# Nanobody mutations at the interface with 5-carboxymethyl-2-hydroxymuconate isomerase

The target is 5-carboxymethyl-2-hydroxymuconate isomerase from Gammaproteobacteria.

Target sequence: MPHCIIEYSATITESLPVEQLMHAVYKGANQSELFAAADIKVRACAYDEFYLPGAEHVFIHVNLKILSGRDLSQRKVLSDSVSNQLERLGIENAAITVEVTKIEKESYVKKITSVA

Starting nanobody, numbered sequentially along the chain: QVQLVESGGGLVQAGGSLRLACIASGRTISDYDMAWFRQAPGKEREFVAAIASSFGITYYGESVKGRFTISRDNAKNTVYLQMNRLKPEDTAVYFCAATDLVITPTLRESDVDFWGQGTQVTVSS

Folding the sequences together gives this model.
Amino acid sequence: MPHCIIEYSATITESLPVEQLMHAVYKGANQSELFAAADIKVRACAYDEFYLPGAEHVFIHVNLKILSGRDLSQRKVLSDSVSNQLERLGIENAAITVEVTKIEKESYVKKITSVA
Amino acid sequence: QVQLVESGGGLVQAGGSLRLACIASGRTISDYDMAWFRQAPGKEREFVAAIASSFGITYYGESVKGRFTISRDNAKNTVYLQMNRLKPEDTAVYFCAATDLVITPTLRESDVDFWGQGTQVTVSS
Repeated sequence: MPHCIIEYSATITESLPVEQLMHAVYKGANQSELFAAADIKVRACAYDEFYLPGAEHVFIHVNLKILSGRDLSQRKVLSDSVSNQLERLGIENAAITVEVTKIEKESYVKKITSVA
Repeated sequence: QVQLVESGGGLVQAGGSLRLACIASGRTISDYDMAWFRQAPGKEREFVAAIASSFGITYYGESVKGRFTISRDNAKNTVYLQMNRLKPEDTAVYFCAATDLVITPTLRESDVDFWGQGTQVTVSS
């Protein structure tokens, strides 16, 4: 079950809604074909304080937390697909980074609650 | 391969309304960002509206904003375009479109991966 966690420079939302960031990450994860679309979870956290060397003015960092069992090639396809959709957004002078973190399948629990 | 088929076009008087439908087959529309484009005689294909596969994101061309509403029904594998307060300038062939790329406010014809065959909308003065 993928958990897609976005950390980003708060000033990005002056010109780009956070929903657009979340949708780009969702779309990239879905296009990797590793997950059912209904299983992809996305959330975002803005940072007011940060330092970036060089010419970058803002950052977007995505951690894709996925169950163990995918090989390196599959994880690279996933990170590439997400980074490509983020680049499509056209944010100037941005550092875009994507990493994939393995969740231990044997200790992972998912429960859904509902009103029946 | 997704196959897109438009319906609901026709002749309508200025000020009237039409609802276009685009039924997809072969793949679910939940995998795509969806859009409508239109092409008037002698003009380039123009962006009309787009809807993301998630997060409720929609965009509209400036000439239709406030008059047209794009929506999707994933259970019916269908995208709709509700067109209200139609003007003669809205006369065009309307095309359903699907893209693998994330939609932006500046979605271009070249960003589209799959097209429908189009449905004619004619608005009489």

All structures and binding outcomes described here are computed rather than measured.

## D100G and T104I

The first variant combines D100G and T104I in the nanobody's CDR3, and predicted affinity rises over that of the starting design. D100 forms hydrogen bonds to target Q31 and Q85 through its backbone, and glycine keeps them, so these bonds do not need the acidic side chain. T104 only grazes target Q20 and R88, whereas I104 rests against R88.

An arginine has a hydrocarbon stem beneath its charged tip, which may suit the larger, nonpolar isoleucine. Because the mutations are made together, neither can be given the credit. Both are carried forward, and this variant becomes the current lead.

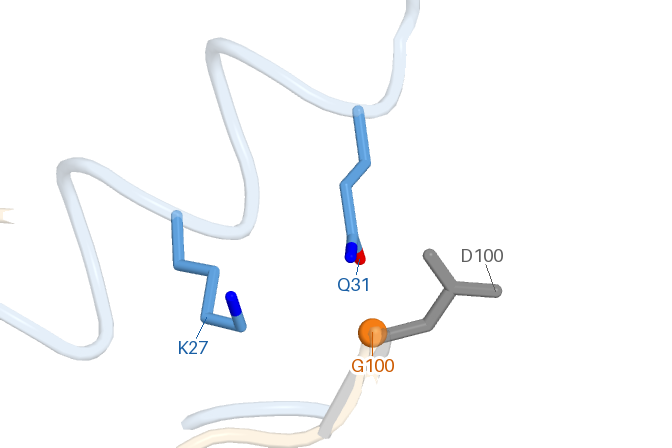
Close-up of D100G with target K27 and Q31, showing the old side chain in gray, the new residue in orange and target residues in blue. Only one of the repeated predictions is pictured each time, with dashes for its possible hydrogen bonds; the text goes by what most predictions agree on, which may be fewer bonds.

## D33K

Placing lysine at CDR1 position 33 is strongly disfavored by the calculation. In the current lead, nanobody D33 hydrogen-bonds to target H23, forms a salt bridge with target K27 and lies against both of these helical residues. With K33, no reliable binding arrangement emerges. The mutation removes a hydrogen-bond acceptor and puts a positive charge where a negative one paired with K27, so lost attraction and added repulsion may both contribute. D33 is retained.

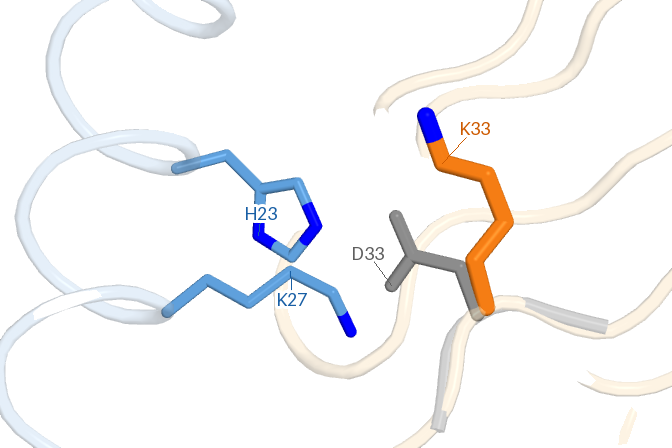
D33K near target H23 and K27, with the variant superimposed on the earlier design's pose.

## D33G

With D33G, predicted affinity falls sharply. The model again cannot place the nanobody with confidence. Glycine adds neither bulk nor positive charge, but it has no side chain to reach target H23 or K27. This suggests that losing the aspartate's interactions is damaging enough without any repulsion, although added backbone flexibility could also play a part. The current lead is unchanged.

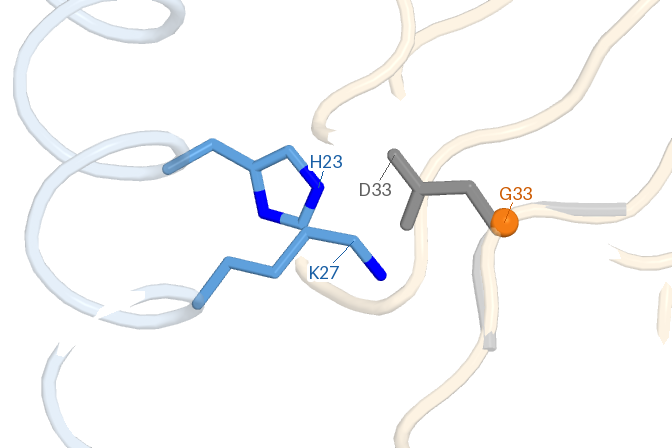
D33G beside target H23 and K27, shown by overlaying the variant on the earlier design's pose.

## S54L and F55G

The CDR2 pair S54L and F55G is expected to reduce affinity greatly. In the current lead, S54 hydrogen-bonds to target H23 and sits against Y26, while the ring of F55 covers target M22, H23 and Y26. The variant yields no dependable pose from which to read new contacts.

Leucine cannot supply the serine's side-chain hydrogen bond, and glycine removes a broad nonpolar surface from the target helix. Either loss could account for the result, and this variant does not separate them. Neither mutation is kept.

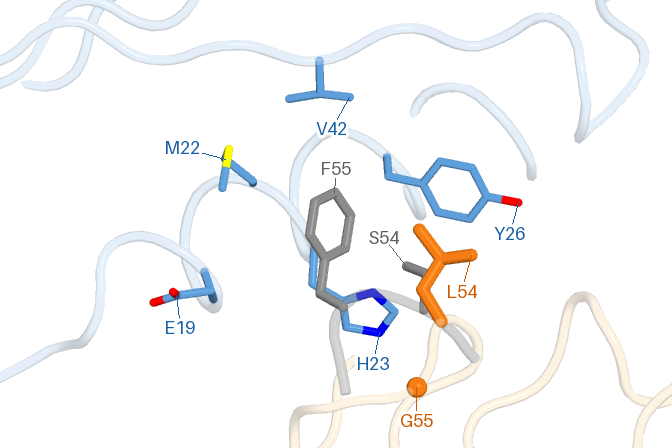
S54L and F55G with target E19, M22, H23, Y26 and V42, with the variant placed on the earlier design's pose.

## D111K

The calculation strongly disfavors D111K in CDR3. Nanobody D111 lies against target R88 and forms a salt bridge with it, whereas the lysine variant has no well-defined binding mode. Nanobody R108 already places a positive charge near R88. Reversing the charge at 111 would add another while removing the arginine's acidic partner, which plausibly explains the loss. The current lead keeps D111.

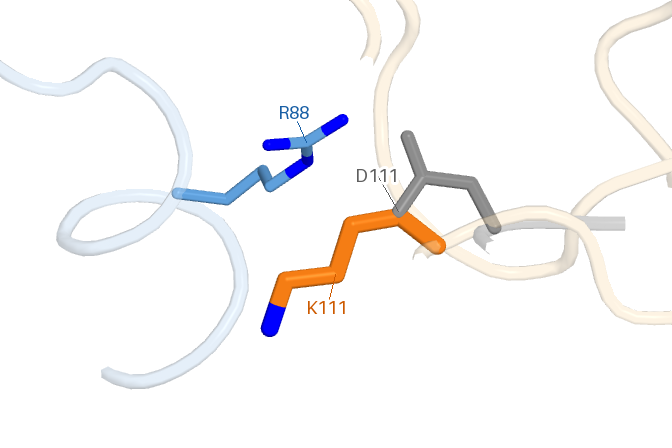
Close-up of D111K and target R88.

## D33L and L101Q

Combining D33L in CDR1 with L101Q in CDR3 produces a large fall in predicted affinity. The position of the nanobody on the target becomes uncertain. Leucine is roughly similar to aspartate in shape but cannot reproduce its hydrogen bond to target H23 or its salt bridge with K27. Glutamine, meanwhile, replaces a nonpolar side chain that rests on target R88.

The earlier variants at position 33 suggest that D33L could be sufficient to cause the fall, so little can be concluded about L101Q. Both mutations are discarded.

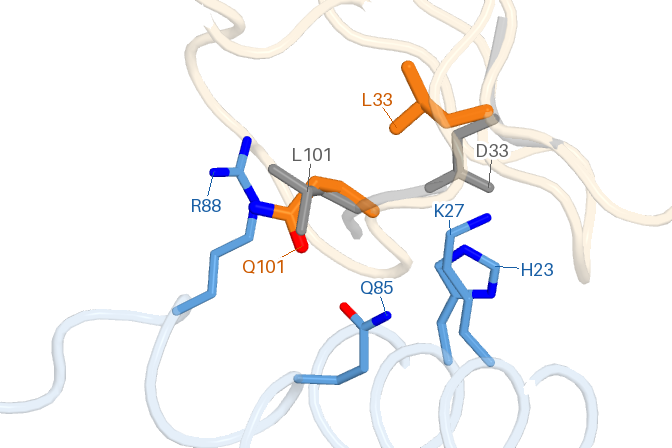
D33L and L101Q with target H23, K27, Q85 and R88, after superposition of the variant on the earlier design's pose.

## S54T

S54T in CDR2 is expected to enhance affinity. Like serine, threonine hydrogen-bonds to target H23 and contacts Y26. Its extra methyl group may fill the space beside the tyrosine ring more closely, or hold the hydroxyl in a useful orientation.

Other contacts shift as well. Nanobody F55 gains contact with target E19 and loses it with Y26, and a backbone hydrogen bond to target Q31 now comes from nanobody D31 instead of G100. The gain may therefore partly reflect a small resettling of the interface. S54T is incorporated into the current lead.

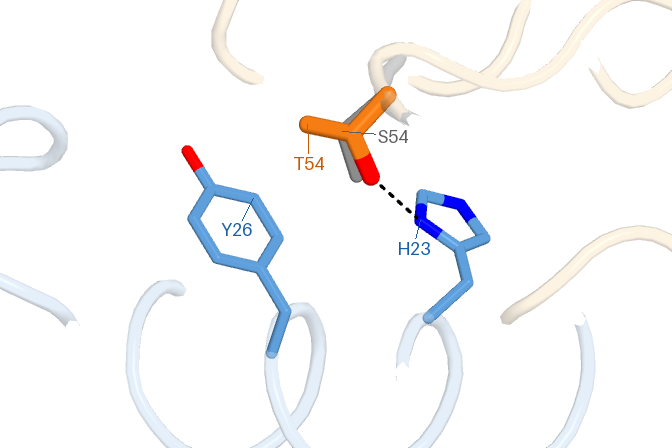
Close-up of S54T with target H23 and Y26.

## I57L

Predicted affinity falls when CDR2 receives I57L. Isoleucine lies against target E19 and H23, and leucine keeps these contacts while also reaching Q20. Elsewhere, nanobody V102 gains contact with target H23, but nanobody D31 loses its backbone hydrogen bond to target Q31.

The two side chains are isomers, so their different branching may alter how the nanobody sits on the helix, although the contacts give no clear cause. Touching more of the target does not in itself improve the prediction. I57 stays.

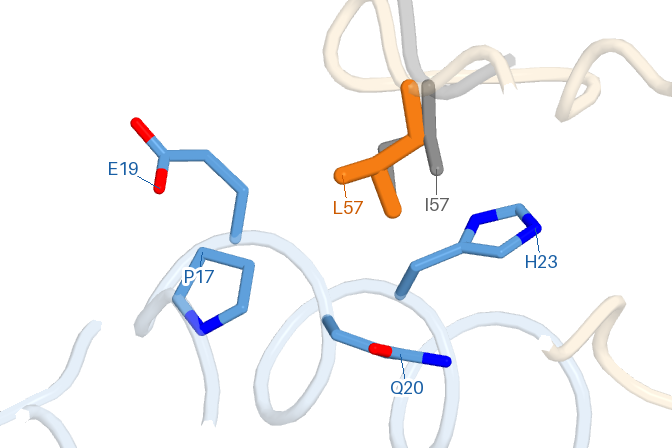
Close-up of I57L with target P17, E19, Q20 and H23.

## I103F

I103F in CDR3 is heavily disfavored by the calculation. Both residues hydrogen-bond to target Q20 through the backbone, and the aromatic ring adds no target contact. Nanobody I104 loses its packing against target R88, and the backbone hydrogen bond to target Q31 passes from nanobody D31 back to G100.

The larger ring may disturb the shape of CDR3, so that a side chain pointing away from the contact surface still matters. These modest contact changes do not fully explain so large a loss. The current lead retains I103.

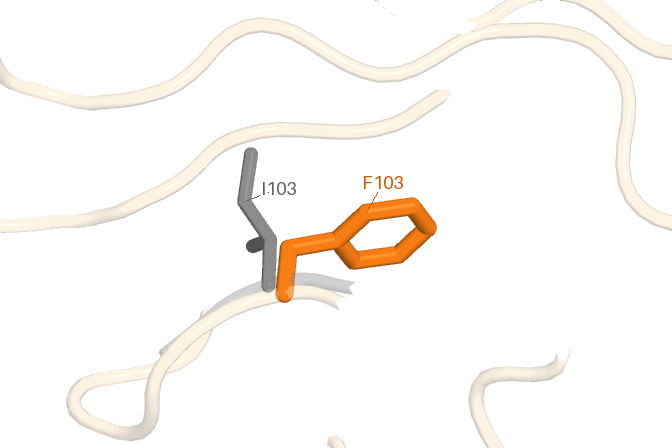
Close-up of I103F, with no target residue near enough to be drawn.

## T99R

The CDR3 mutation T99R is expected to reduce affinity severely. T99 makes a backbone hydrogen bond to target K27, and the arginine variant cannot be positioned reliably. Arginine has the same backbone groups, so the likely difficulty is its long, positive side chain, which could crowd the loop or be repelled by target K27 and R88. The mutation is not carried forward.

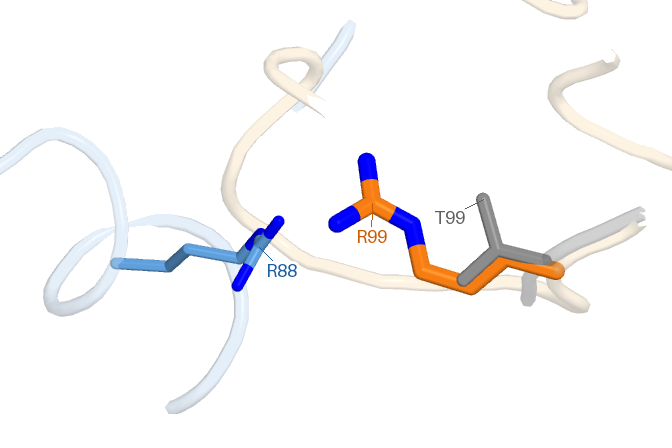
T99R and target R88, with the variant overlaid on the earlier design's pose.

## D33Q

For D33Q in CDR1, predicted affinity drops far below that of the current lead. No trustworthy pose is obtained. Glutamine can form hydrogen bonds, but it is longer than aspartate and lacks the charge needed for a salt bridge with target K27.

Lysine, glycine and glutamine each give a large predicted loss here, as does leucine in a double mutant. Together they suggest that the site beside target H23 and K27 calls for a short acidic side chain, and that polarity alone is insufficient. D33 remains.

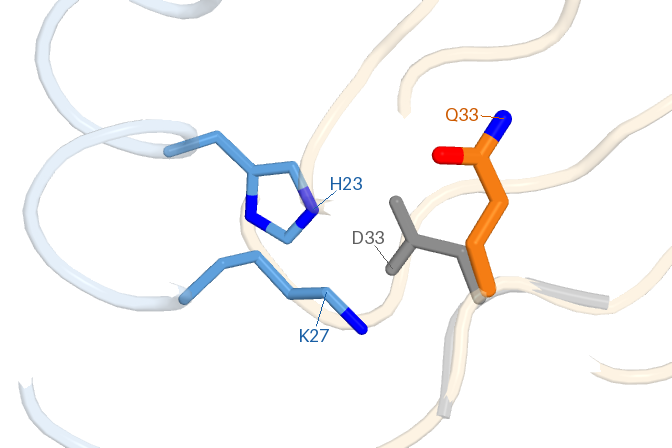
D33Q with target H23 and K27, shown on the earlier design's pose.

## S30I

S30I in CDR1 is favored by the calculation. Nanobody S30 has no persistent contact with the target, while isoleucine reaches far enough to brush target Y26, N30 and A37. A larger nonpolar side chain may cover a little of the tyrosine and alanine surface at the edge of the interface, without giving up an existing bond to the target. The contacts are light, so this explanation is tentative. The variant becomes the current lead.

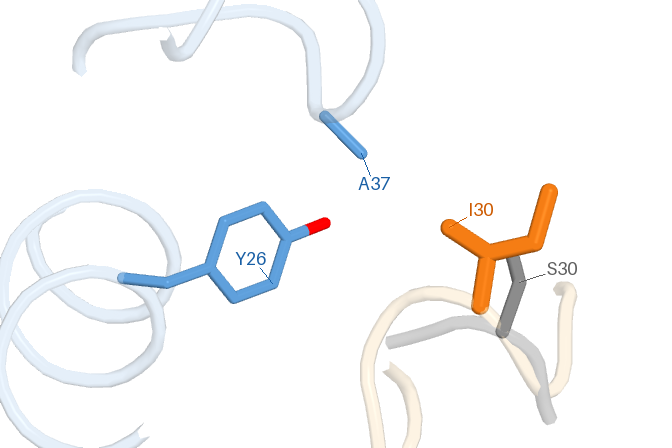
Close-up of S30I with target Y26 and A37.

## T54V

T54V in CDR2 lowers predicted affinity. Valine has nearly the shape of threonine and still contacts target Y26, but it has a methyl in place of the hydroxyl, and the hydrogen bond to target H23 disappears. Nanobody F55 also loses contact with target E19. A new backbone hydrogen bond from nanobody D31 to target K27 and a new contact between nanobody V102 and target H23 do not compensate.

Taken with S54T, this suggests that position 54 benefits from having both the branched shape and the hydroxyl. T54 is kept.

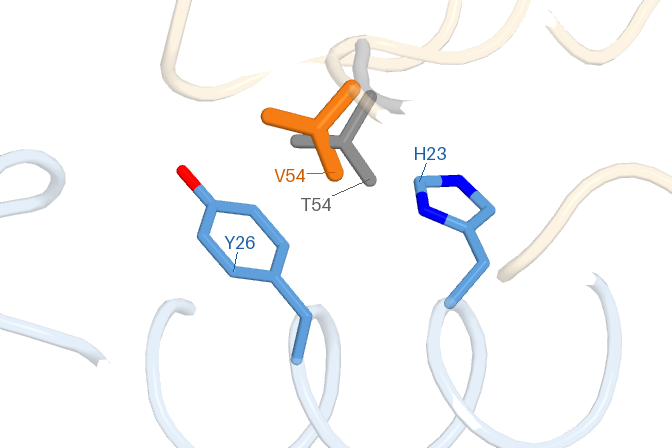
Close-up of T54V with target H23 and Y26.

## R27S

Predicted affinity is essentially unchanged by R27S in CDR1. Nanobody R27 forms a salt bridge with E33 in a target loop, whereas serine makes no lasting target contact. This ion pair appears to contribute little, in contrast to those of nanobody D33 and D111. It may be exposed enough for water to compete with it effectively. With no clear gain, the current lead keeps R27.

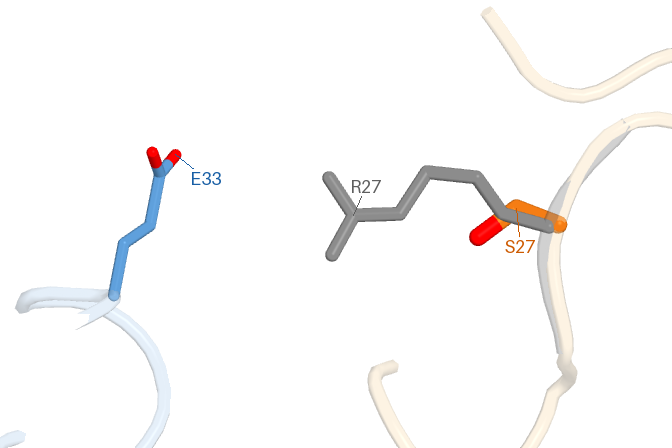
Close-up of R27S and target E33.

## Y59H

The calculation shows no clear preference for or against Y59H in CDR2. Histidine preserves the hydrogen bond that tyrosine makes to target Q20, suggesting that either polar ring can serve here. Nanobody R108 is also no longer close to the like charge of target R88, but this brings no evident net benefit. Y59 is retained.

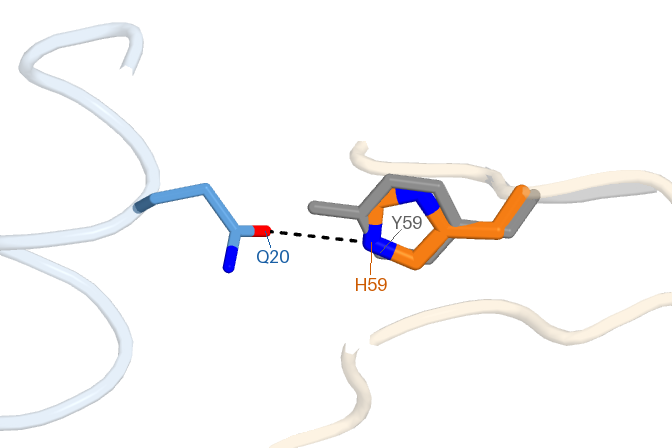
Close-up of Y59H and target Q20.

## L101P

L101P in CDR3 is expected to reduce affinity substantially. Proline still contacts target R88, as leucine does, but its neighbors rearrange. Nanobody V102 loses its contacts with target A24 and L89 and meets K27 instead. Nanobody G100 gains backbone hydrogen bonds to target K27 and Q31, while nanobody D31 loses its bond to Q31.

Proline restricts the backbone and probably reshapes the loop, drawing V102 out of its nonpolar site. The added hydrogen bonds evidently do not make up for the rearrangement, and L101 is kept.

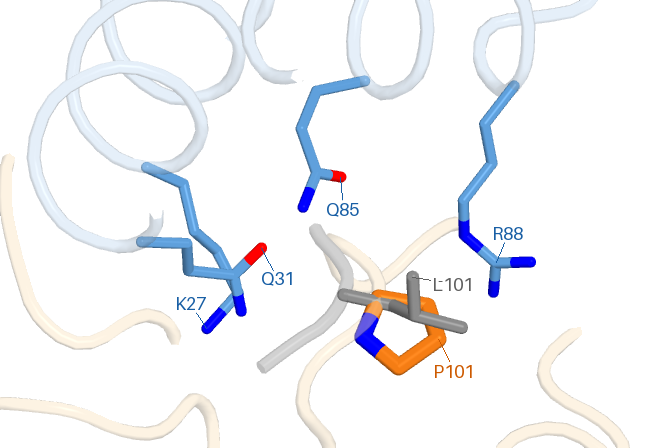
Close-up of L101P with target K27, Q31, Q85 and R88.

## The final design

The best design overall carries S30I, S54T, D100G and T104I. Its predicted affinity is far higher than that of the starting nanobody, and its interface is modelled with confidence.

Final sequence: QVQLVESGGGLVQAGGSLRLACIASGRTIIDYDMAWFRQAPGKEREFVAAIASTFGITYYGESVKGRFTISRDNAKNTVYLQMNRLKPEDTAVYFCAATGLVIIPTLRESDVDFWGQGTQVTVSS

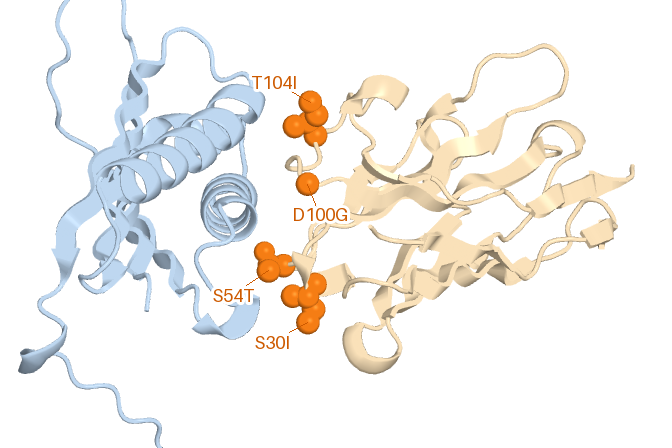
The whole final complex, with the target in pale blue, the nanobody in pale orange and the side chains that differ from the start as orange spheres.

## What the predictions favor against this target

The modelled interface centers on the helical target surfaces around H23, K27 and R88. The predictions favor acidic partners for the two basic residues, with nanobody D33 engaging target H23 and K27 and nanobody D111 engaging R88. In CDR2, they favor threonine at 54, whose hydroxyl bonds to target H23, and isoleucine over leucine at 57. F55 covers target E19, M22 and H23, although its contribution is not tested alone. Tyrosine or histidine at 59 can bond to target Q20.

In CDR3, the predictions favor preserving a loop shape that presents backbone groups to target Q20, K27, Q85 and R88. That shape seats nanobody V102 against target A24 and L89, with L101 and I104 on R88. Glycine at 100 and isoleucine at 104 are supported as a pair. At the CDR1 edge, isoleucine is preferred to serine at 30, while the salt bridge from nanobody R27 to target E33 appears dispensable.

The changes to avoid are removing or reversing the charge at nanobody position 33, reversing it at 111, and losing the hydroxyl at 54, whether alone or along with the ring at 55. The predictions also weigh heavily against arginine at 99, proline at 101 and phenylalanine at 103, each of which may crowd or distort CDR3.